# Fitting a nanobody to a bacterial GIY-YIG domain protein

This site asks a binder to cover exposed hydrophobic side chains while accommodating charges of both signs around them. It spans strands, helices and both chain ends of a bacterial GIY-YIG domain-containing protein.

Target sequence: MARWFCYLLECADGSLYTGITPALERRVRRHNDGSASKYTRARRPVRLVWAEPWPDRASASRREWHVKRLPRVAKRTLALRGAETR

Starting nanobody: QVQLVESGGGLVQPGGSLRLSCAASGFTLSDYHMGWFRQDPGKEREFVAALSSSGRNTAYADSVKGRFTISRDNAKNTLYLQMNNPKPEDTAVYYCARFLVNTVYYDTGLVDYWGQGTQVTVSS

The two are predicted to dock like this:
Amino acid sequence: MARWFCYLLECADGSLYTGITPALERRVRRHNDGSASKYTRARRPVRLVWAEPWPDRASASRREWHVKRLPRVAKRTLALRGAETR
Amino acid sequence: QVQLVESGGGLVQPGGSLRLSCAASGFTLSDYHMGWFRQDPGKEREFVAALSSSGRNTAYADSVKGRFTISRDNAKNTLYLQMNNPKPEDTAVYYCARFLVNTVYYDTGLVDYWGQGTQVTVSS
Repeated sequence: MARWFCYLLECADGSLYTGITPALERRVRRHNDGSASKYTRARRPVRLVWAEPWPDRASASRREWHVKRLPRVAKRTLALRGAETR
Repeated sequence: QVQLVESGGGLVQPGGSLRLSCAASGFTLSDYHMGWFRQDPGKEREFVAALSSSGRNTAYADSVKGRFTISRDNAKNTLYLQMNNPKPEDTAVYYCARFLVNTVYYDTGLVDYWGQGTQVTVSS
């Protein structure tokens, strides 16, 4: 697959989860089914609040590393900017 | 079940106009970032226009700016694409799309539902 995504989920407790995937729709479904990660399984339901396309897994992973290390406020700013295009 | 049903396609002369409709069912259209894509045979779907869930933000591919207008009617739960001054290169199958999330990245991998498409043919 030619396309990867770096994404943020908002969990039921208000926390933010960062991940990467080549298939966003399926990955969000797996998080909500409880089969994706222990962190999100305990904090369901989750919803997608931000996603960003990257040409390959390596570039998405570098972005994931950066996003994971952002302060909570900066992660919220990413999600809000996506919401502002609504 | 979520459905998107396009209509209004057909034959149009250059310099004319055509309005495409996308009737949405199974969800409230104004809760989602919506868009139009188009596709030539053998090619990937290409972005045409998008409308944010609030209705305040629009985006257009450079090739259609100033000629096409995206809009919606919330009472009818219907998205529109007004195609003014169409050109032969606008000939394509046009698809209505619902985005997984509001985005400035109009990538097909961010679409969770597509319509069946409607053919637009711009004659010479």

Numbering runs sequentially along each chain, without an antibody scheme. All structures and outcomes here come from computation, and none from an assay.

The starting nanobody relies mostly on CDR3. Its L100, V101 and L110 cover the target's F5, L24, L48 and V49, while Y105 hydrogen-bonds to target E52 and D107 forms a salt bridge with target R3. H33 in CDR1 and N57 in CDR2 meet the target's C-terminal end. Each variant is compared with the template, the best design so far.

## S52->T/N102->Y/T103->S

This variant is expected to reduce affinity sharply. CDR2 position 52 has no stable contact before or after. In CDR3, residue 102 moves from target A83 to G82, and residue 103 loses its backbone hydrogen bond to target T85, only grazing A51. That lost bond may contribute, though the substitutions cannot be separated.

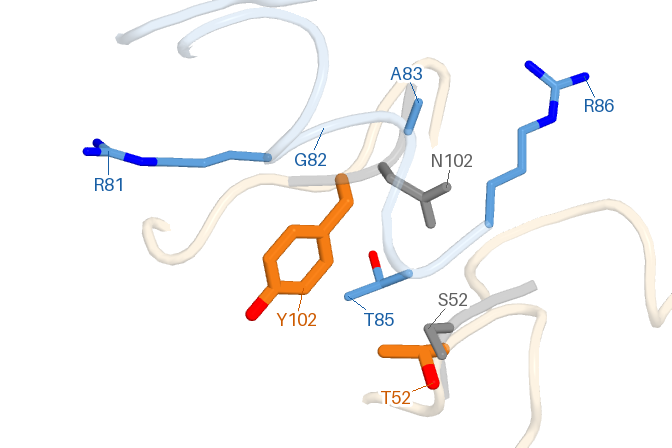
N102->Y and S52->T near target G82, A83 and T85, with old side chains gray, new ones orange and target residues blue. Throughout, dashed lines are the polar contacts of just the one model drawn; a bond that most other predictions lack is treated as absent in the text.

## S52->R/D107->K

The pair is predicted to be strongly deleterious, and no reliable binding mode emerges. Binder D107 pairs with target R3, so lysine plausibly turns attraction into repulsion. Arginine also adds bulk and positive charge at 52, where serine has no lasting contact.

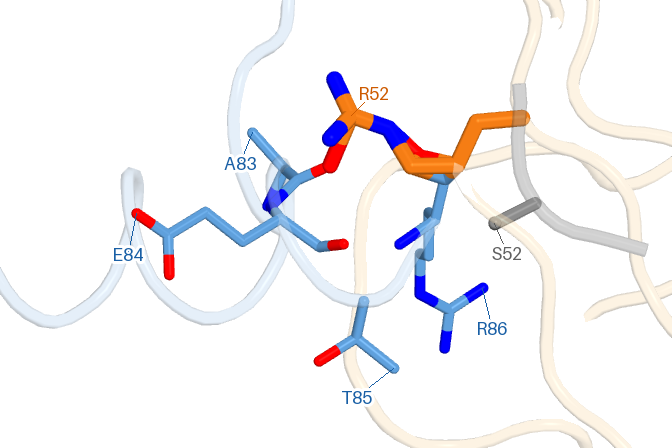
S52->R beside target residues A83 through R86.

## V101->D/V104->P/D112->T

The result is a far poorer predicted binder that cannot be placed with confidence. Aspartate puts a charge where V101 covers target L48 and V49, which is probably costly. Proline constrains the loop beside target T85, and threonine replaces the residue resting on target E25.

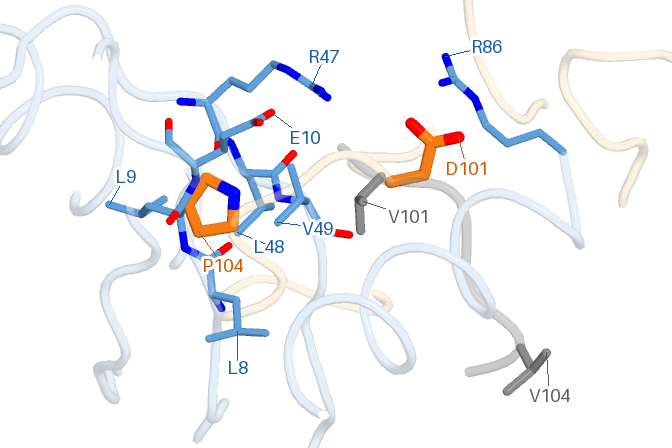
V101->D and V104->P laid onto the template's pose, with target R47, L48, V49 and R86.

## S53->A/Y105->T/G109->E

A large drop in affinity is expected, and the pose becomes uncertain. Binder S53 has no regular partner, but Y105 bonds to target E52 and lies against P53, a reach threonine probably cannot match. Glutamate at 109 also brings charge near the target's hydrophobic F5 and L24.

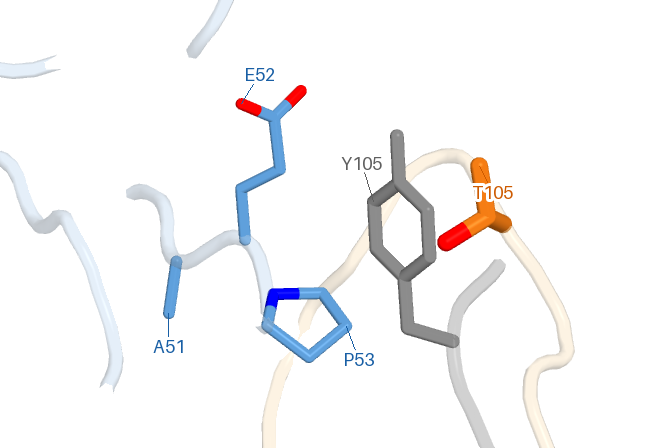
Y105->T with target A51, E52 and P53.

## N57->G/N102->R/Y105->F

Together these are predicted to be highly deleterious. F105 still lies against target E52 and P53 but lacks the hydroxyl that bonds to E52. R102 stays on target A83, while residue 57 trades its bond to the target E84 backbone for a backbone bond to T85.

Binder H33, T58 and Y106 gain contacts with the target's C-terminal end, and D112 leaves target E25. The new contacts apparently do not make up for those lost.

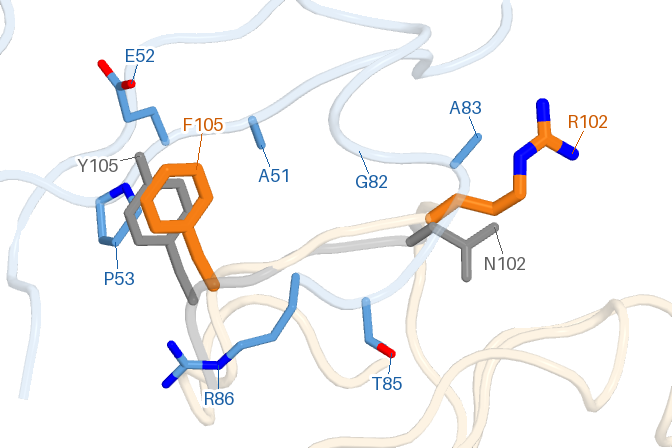
Y105->F and N102->R with target E52, P53, G82 and A83.

## S53->D/S54->A/T103->Q

Predicted affinity falls steeply, with no dependable pose. Neither binder serine has a persistent contact in the template, and T103 bonds to target T85 through its backbone, which glutamine could in principle retain. The contacts offer no clear explanation.

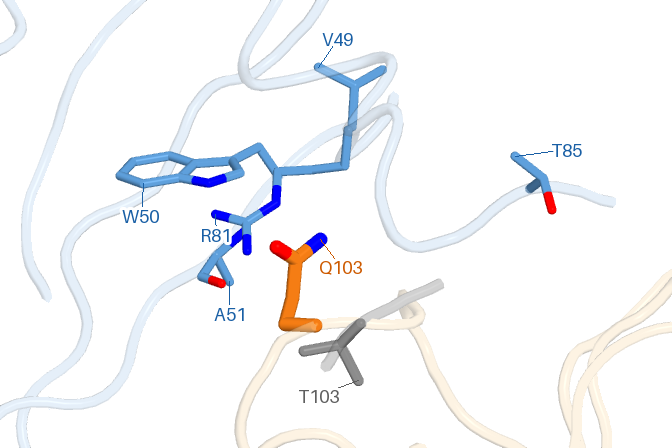
T103->Q among target V49, W50, A51, R81 and T85.

## L100->V/N102->T/Y105->G

This is a much poorer predicted binder, and its placement is unresolved. Valine shortens the side chain that spans target L24, E25 and L48, while glycine removes the ring and hydroxyl facing target E52. Either could loosen CDR3, as could the change beside target A83.

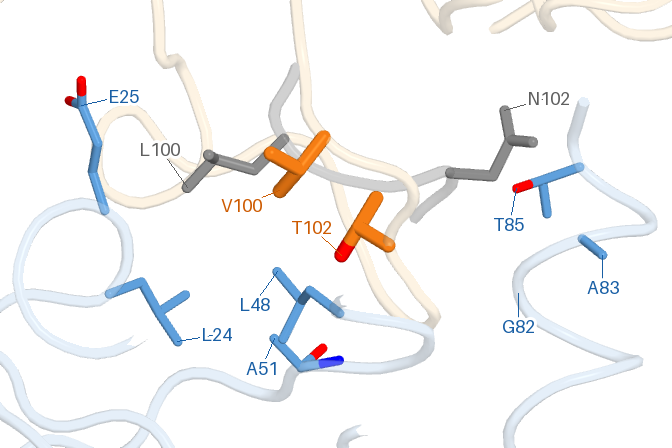
N102->T and L100->V laid onto the template's pose, with target L24, E25, L48 and A83.

## S52->V/G55->L/V104->I

These substitutions are expected to reduce affinity. Binder positions 52 and 55 still find no stable partner. V104 rests on target T85, whereas I104 only skims R81, G82, E84 and T85, and the binder shifts position. The added hydrophobic bulk seems to find no pocket.

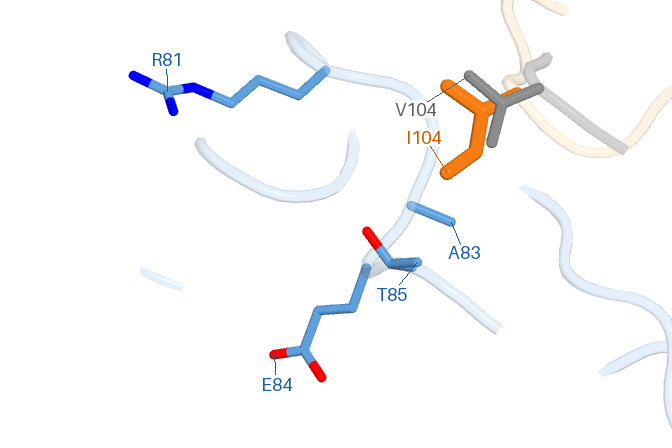
V104->I with target R81, A83, E84 and T85.

## N102->H/D112->Q

This pair is predicted to be beneficial and becomes the template. Residue 102 moves from target A83 to lie against R86. Q112 stays against target E25 and adds a hydrogen bond, which makes chemical sense because a neutral donor replaces an acid facing another acid. CDR2 serines 52 and 54 now also bond to the target R86 backbone. Either substitution could account for the gain.

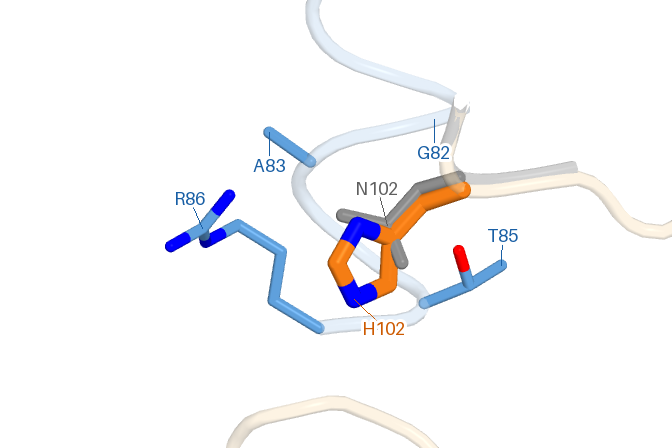
N102->H with target G82, A83, T85 and R86.

## Y105->R/D107->E

Affinity is expected to fall heavily, and no convincing pose remains. Arginine could in principle pair with target E52, but it gives up the tyrosine ring against P53. E107 keeps the charge that suits target R3, making position 105 the likelier cause.

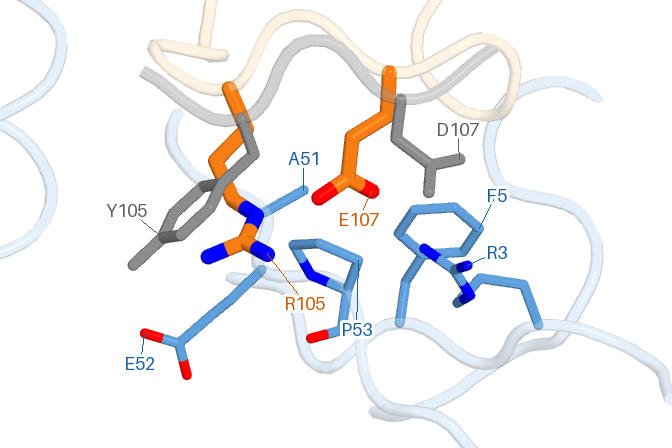
Y105->R and D107->E laid onto the template's pose, with target R3, F5, E52 and P53.

## S53->A/H102->N

This partial reversal gives a poorer predicted binder. Residue 102 returns from target R86 to A83, and residue 53 loses its faint contact with R86. Binder S52 and S54 lose their bonds to the R86 backbone, although N57 gains one to target E84. With Q112 still present, this suggests that H102 helps engage the target's terminus, but S53->A may share responsibility.

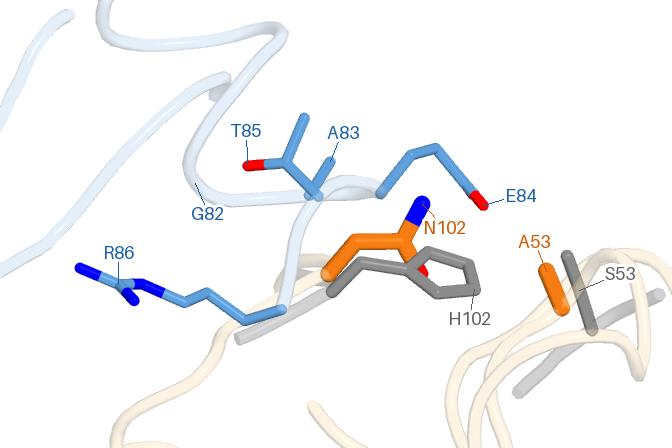
H102->N and S53->A with target residues G82 through R86.

## V104->R/Y105->R

The double arginine is predicted to be severely deleterious and yields no trustworthy pose. Binder V104 only brushes target T85, so it has little contact to lose. The tyrosine's fit against target E52 and P53 is again removed, and adjacent positive charges may further disturb the loop.

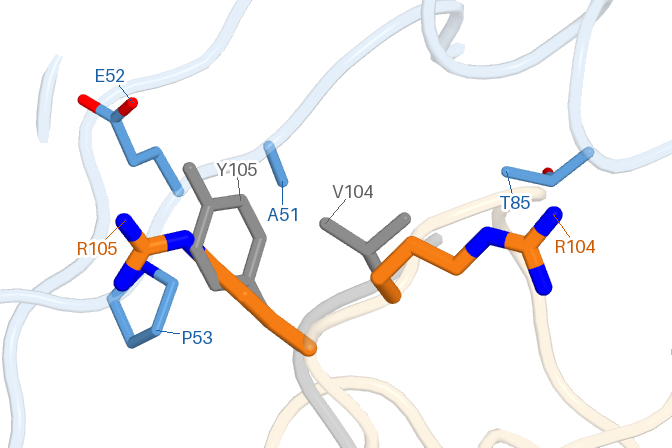
Y105->R and V104->R laid onto the template's pose, with target E52, P53 and T85.

## S52->N/V101->W

Here too a major loss of affinity is expected, with the binding mode left undefined. Tryptophan is hydrophobic but may be too large for valine's place on target L48 and V49. Asparagine also replaces the serine that bonds to the target R86 backbone.

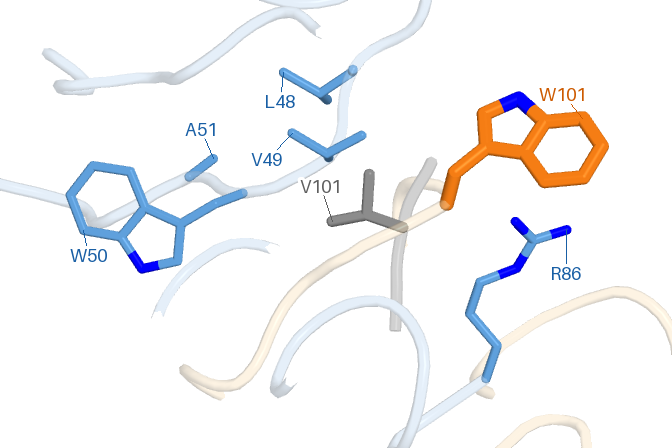
V101->W with target L48, V49, W50 and A51.

## S52->G/S54->G/D107->E

This combination is expected to enhance affinity and is carried forward as the template. E107 keeps the salt bridge to target R3 and lies against P53 instead of F5. The glycines give up the serines' bonds to the target R86 backbone and make only light contact.

Meanwhile binder H33 bonds to target T85, and framework residue E44 bonds to the target M1 backbone. A longer acid and a trimmer CDR2 may let the nanobody settle better, although neither is tested alone.

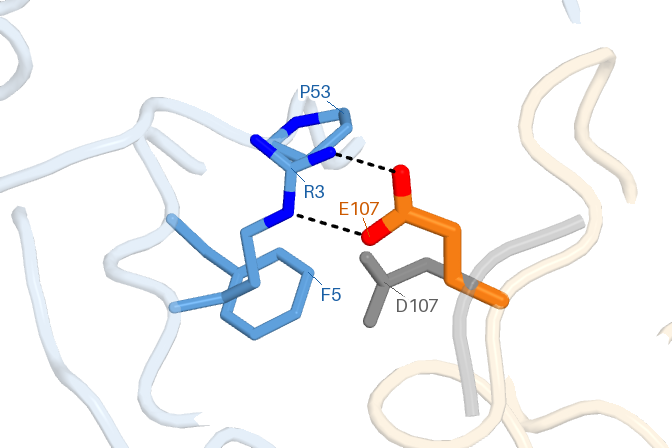
D107->E with target R3, F5 and P53.

## G54->S/N57->R/G109->F

The variant is a far poorer predicted binder with no well-defined pose. Serine at 54 is tolerated in earlier templates, so suspicion falls on the larger replacements. Arginine displaces the amide that bonds to the target E84 backbone, and phenylalanine may crowd the space beside target F5 and L24.

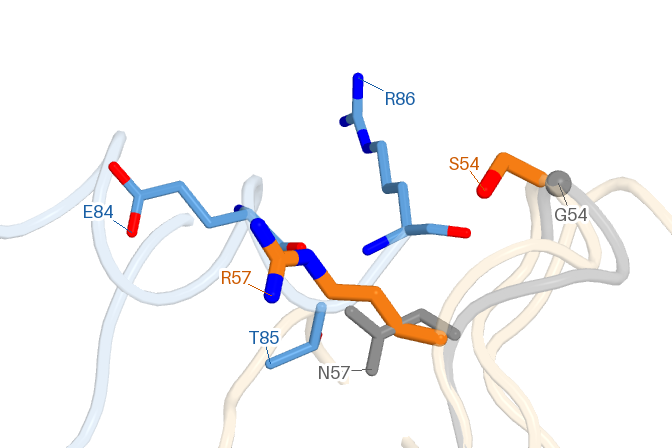
N57->R and G54->S laid onto the template's pose, with target E84, T85 and R86.

## L100->R/T103->I/G109->P

These changes are predicted to be strongly deleterious, leaving the placement in doubt. Arginine might complement target E25, but it sacrifices leucine's hydrophobic fit against L24. Binder T103 and G109 touch the target only lightly, so replacing them may matter more for loop shape.

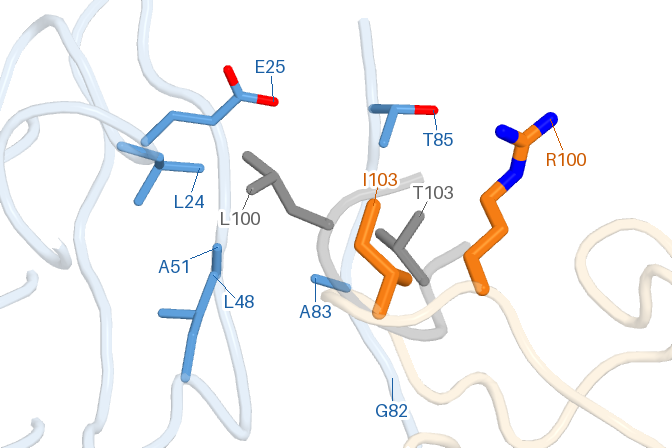
T103->I and L100->R with target L24, E25, A51 and T85.

## V101->L/L110->V

Though conservative, this exchange is expected to reduce affinity greatly, and it gives no credible pose. It lengthens the side chain on target L48 and V49 and shortens the one on target F5 and L24. Shape appears to matter as well as hydrophobicity at one or both positions.

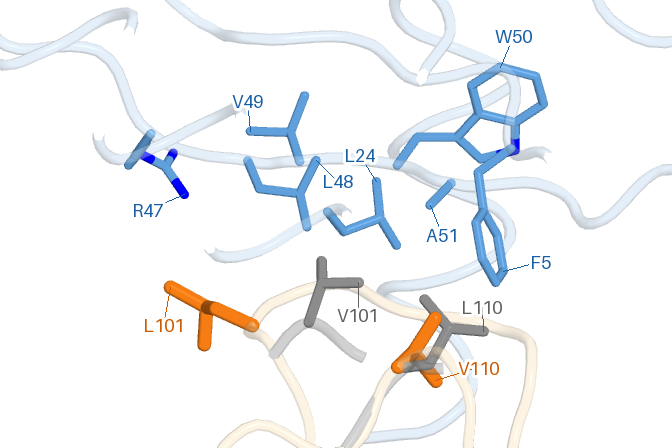
V101->L and L110->V laid onto the template's pose, with target F5, L24, L48 and V49.

## N57->D/L100->V/Y105->H

Predicted binding is much weaker, and the complex is not confidently modelled. Aspartate lacks the donor that N57 can offer the target E84 backbone, and valine has less reach toward target L24. Histidine keeps a ring at 105 but may not reach target E52 as tyrosine does.

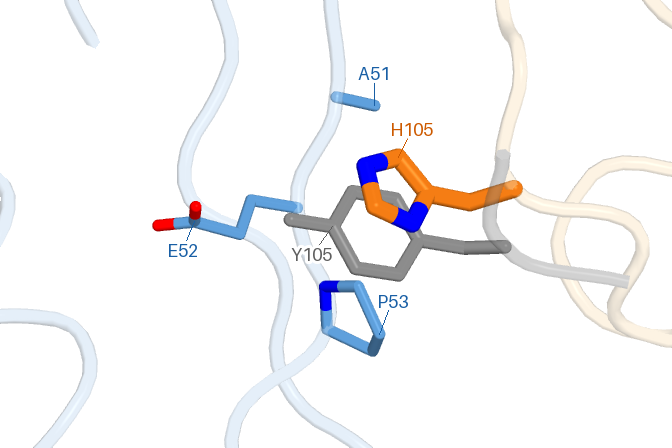
Y105->H laid onto the template's pose, with target A51, E52 and P53.

## The resulting design

The best design carries S52->G/S54->G/N102->H/D107->E/D112->Q. It is a far better predicted binder than the start, with a confidently modelled interface.

Final nanobody: QVQLVESGGGLVQPGGSLRLSCAASGFTLSDYHMGWFRQDPGKEREFVAALGSGGRNTAYADSVKGRFTISRDNAKNTLYLQMNNPKPEDTAVYYCARFLVHTVYYETGLVQYWGQGTQVTVSS

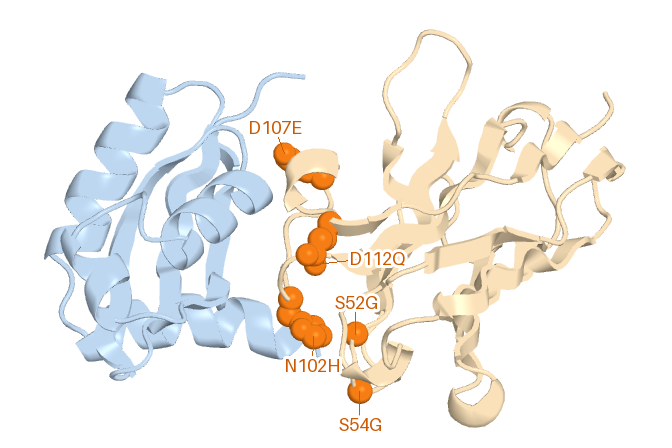
The final complex, with the target pale blue, the binder pale orange and side chains that differ from the start as orange spheres.

## What this target wants

The predictions favor a closely fitted hydrophobic core in CDR3: L100 on target L24, V101 on target L48 and V49, and L110 on target F5 and L24. Next to it they favor Y105, whose ring lies on target P53 and whose hydroxyl suits E52.

Around that core, the models prefer an acid at 107 facing target R3 and a neutral hydrogen-bond donor at 112 facing target E25. Binder H33, N57 and H102 hold the target's E84 to R86, and binder E44 reaches target M1. The best design has glycine at 52 and 54.

The predictions argue against resizing or charging the core, replacing Y105 or N57, putting a positive charge at 107, or enlarging G109. Every variant changes several positions at once, so these preferences rest on combined outcomes and chemical inference.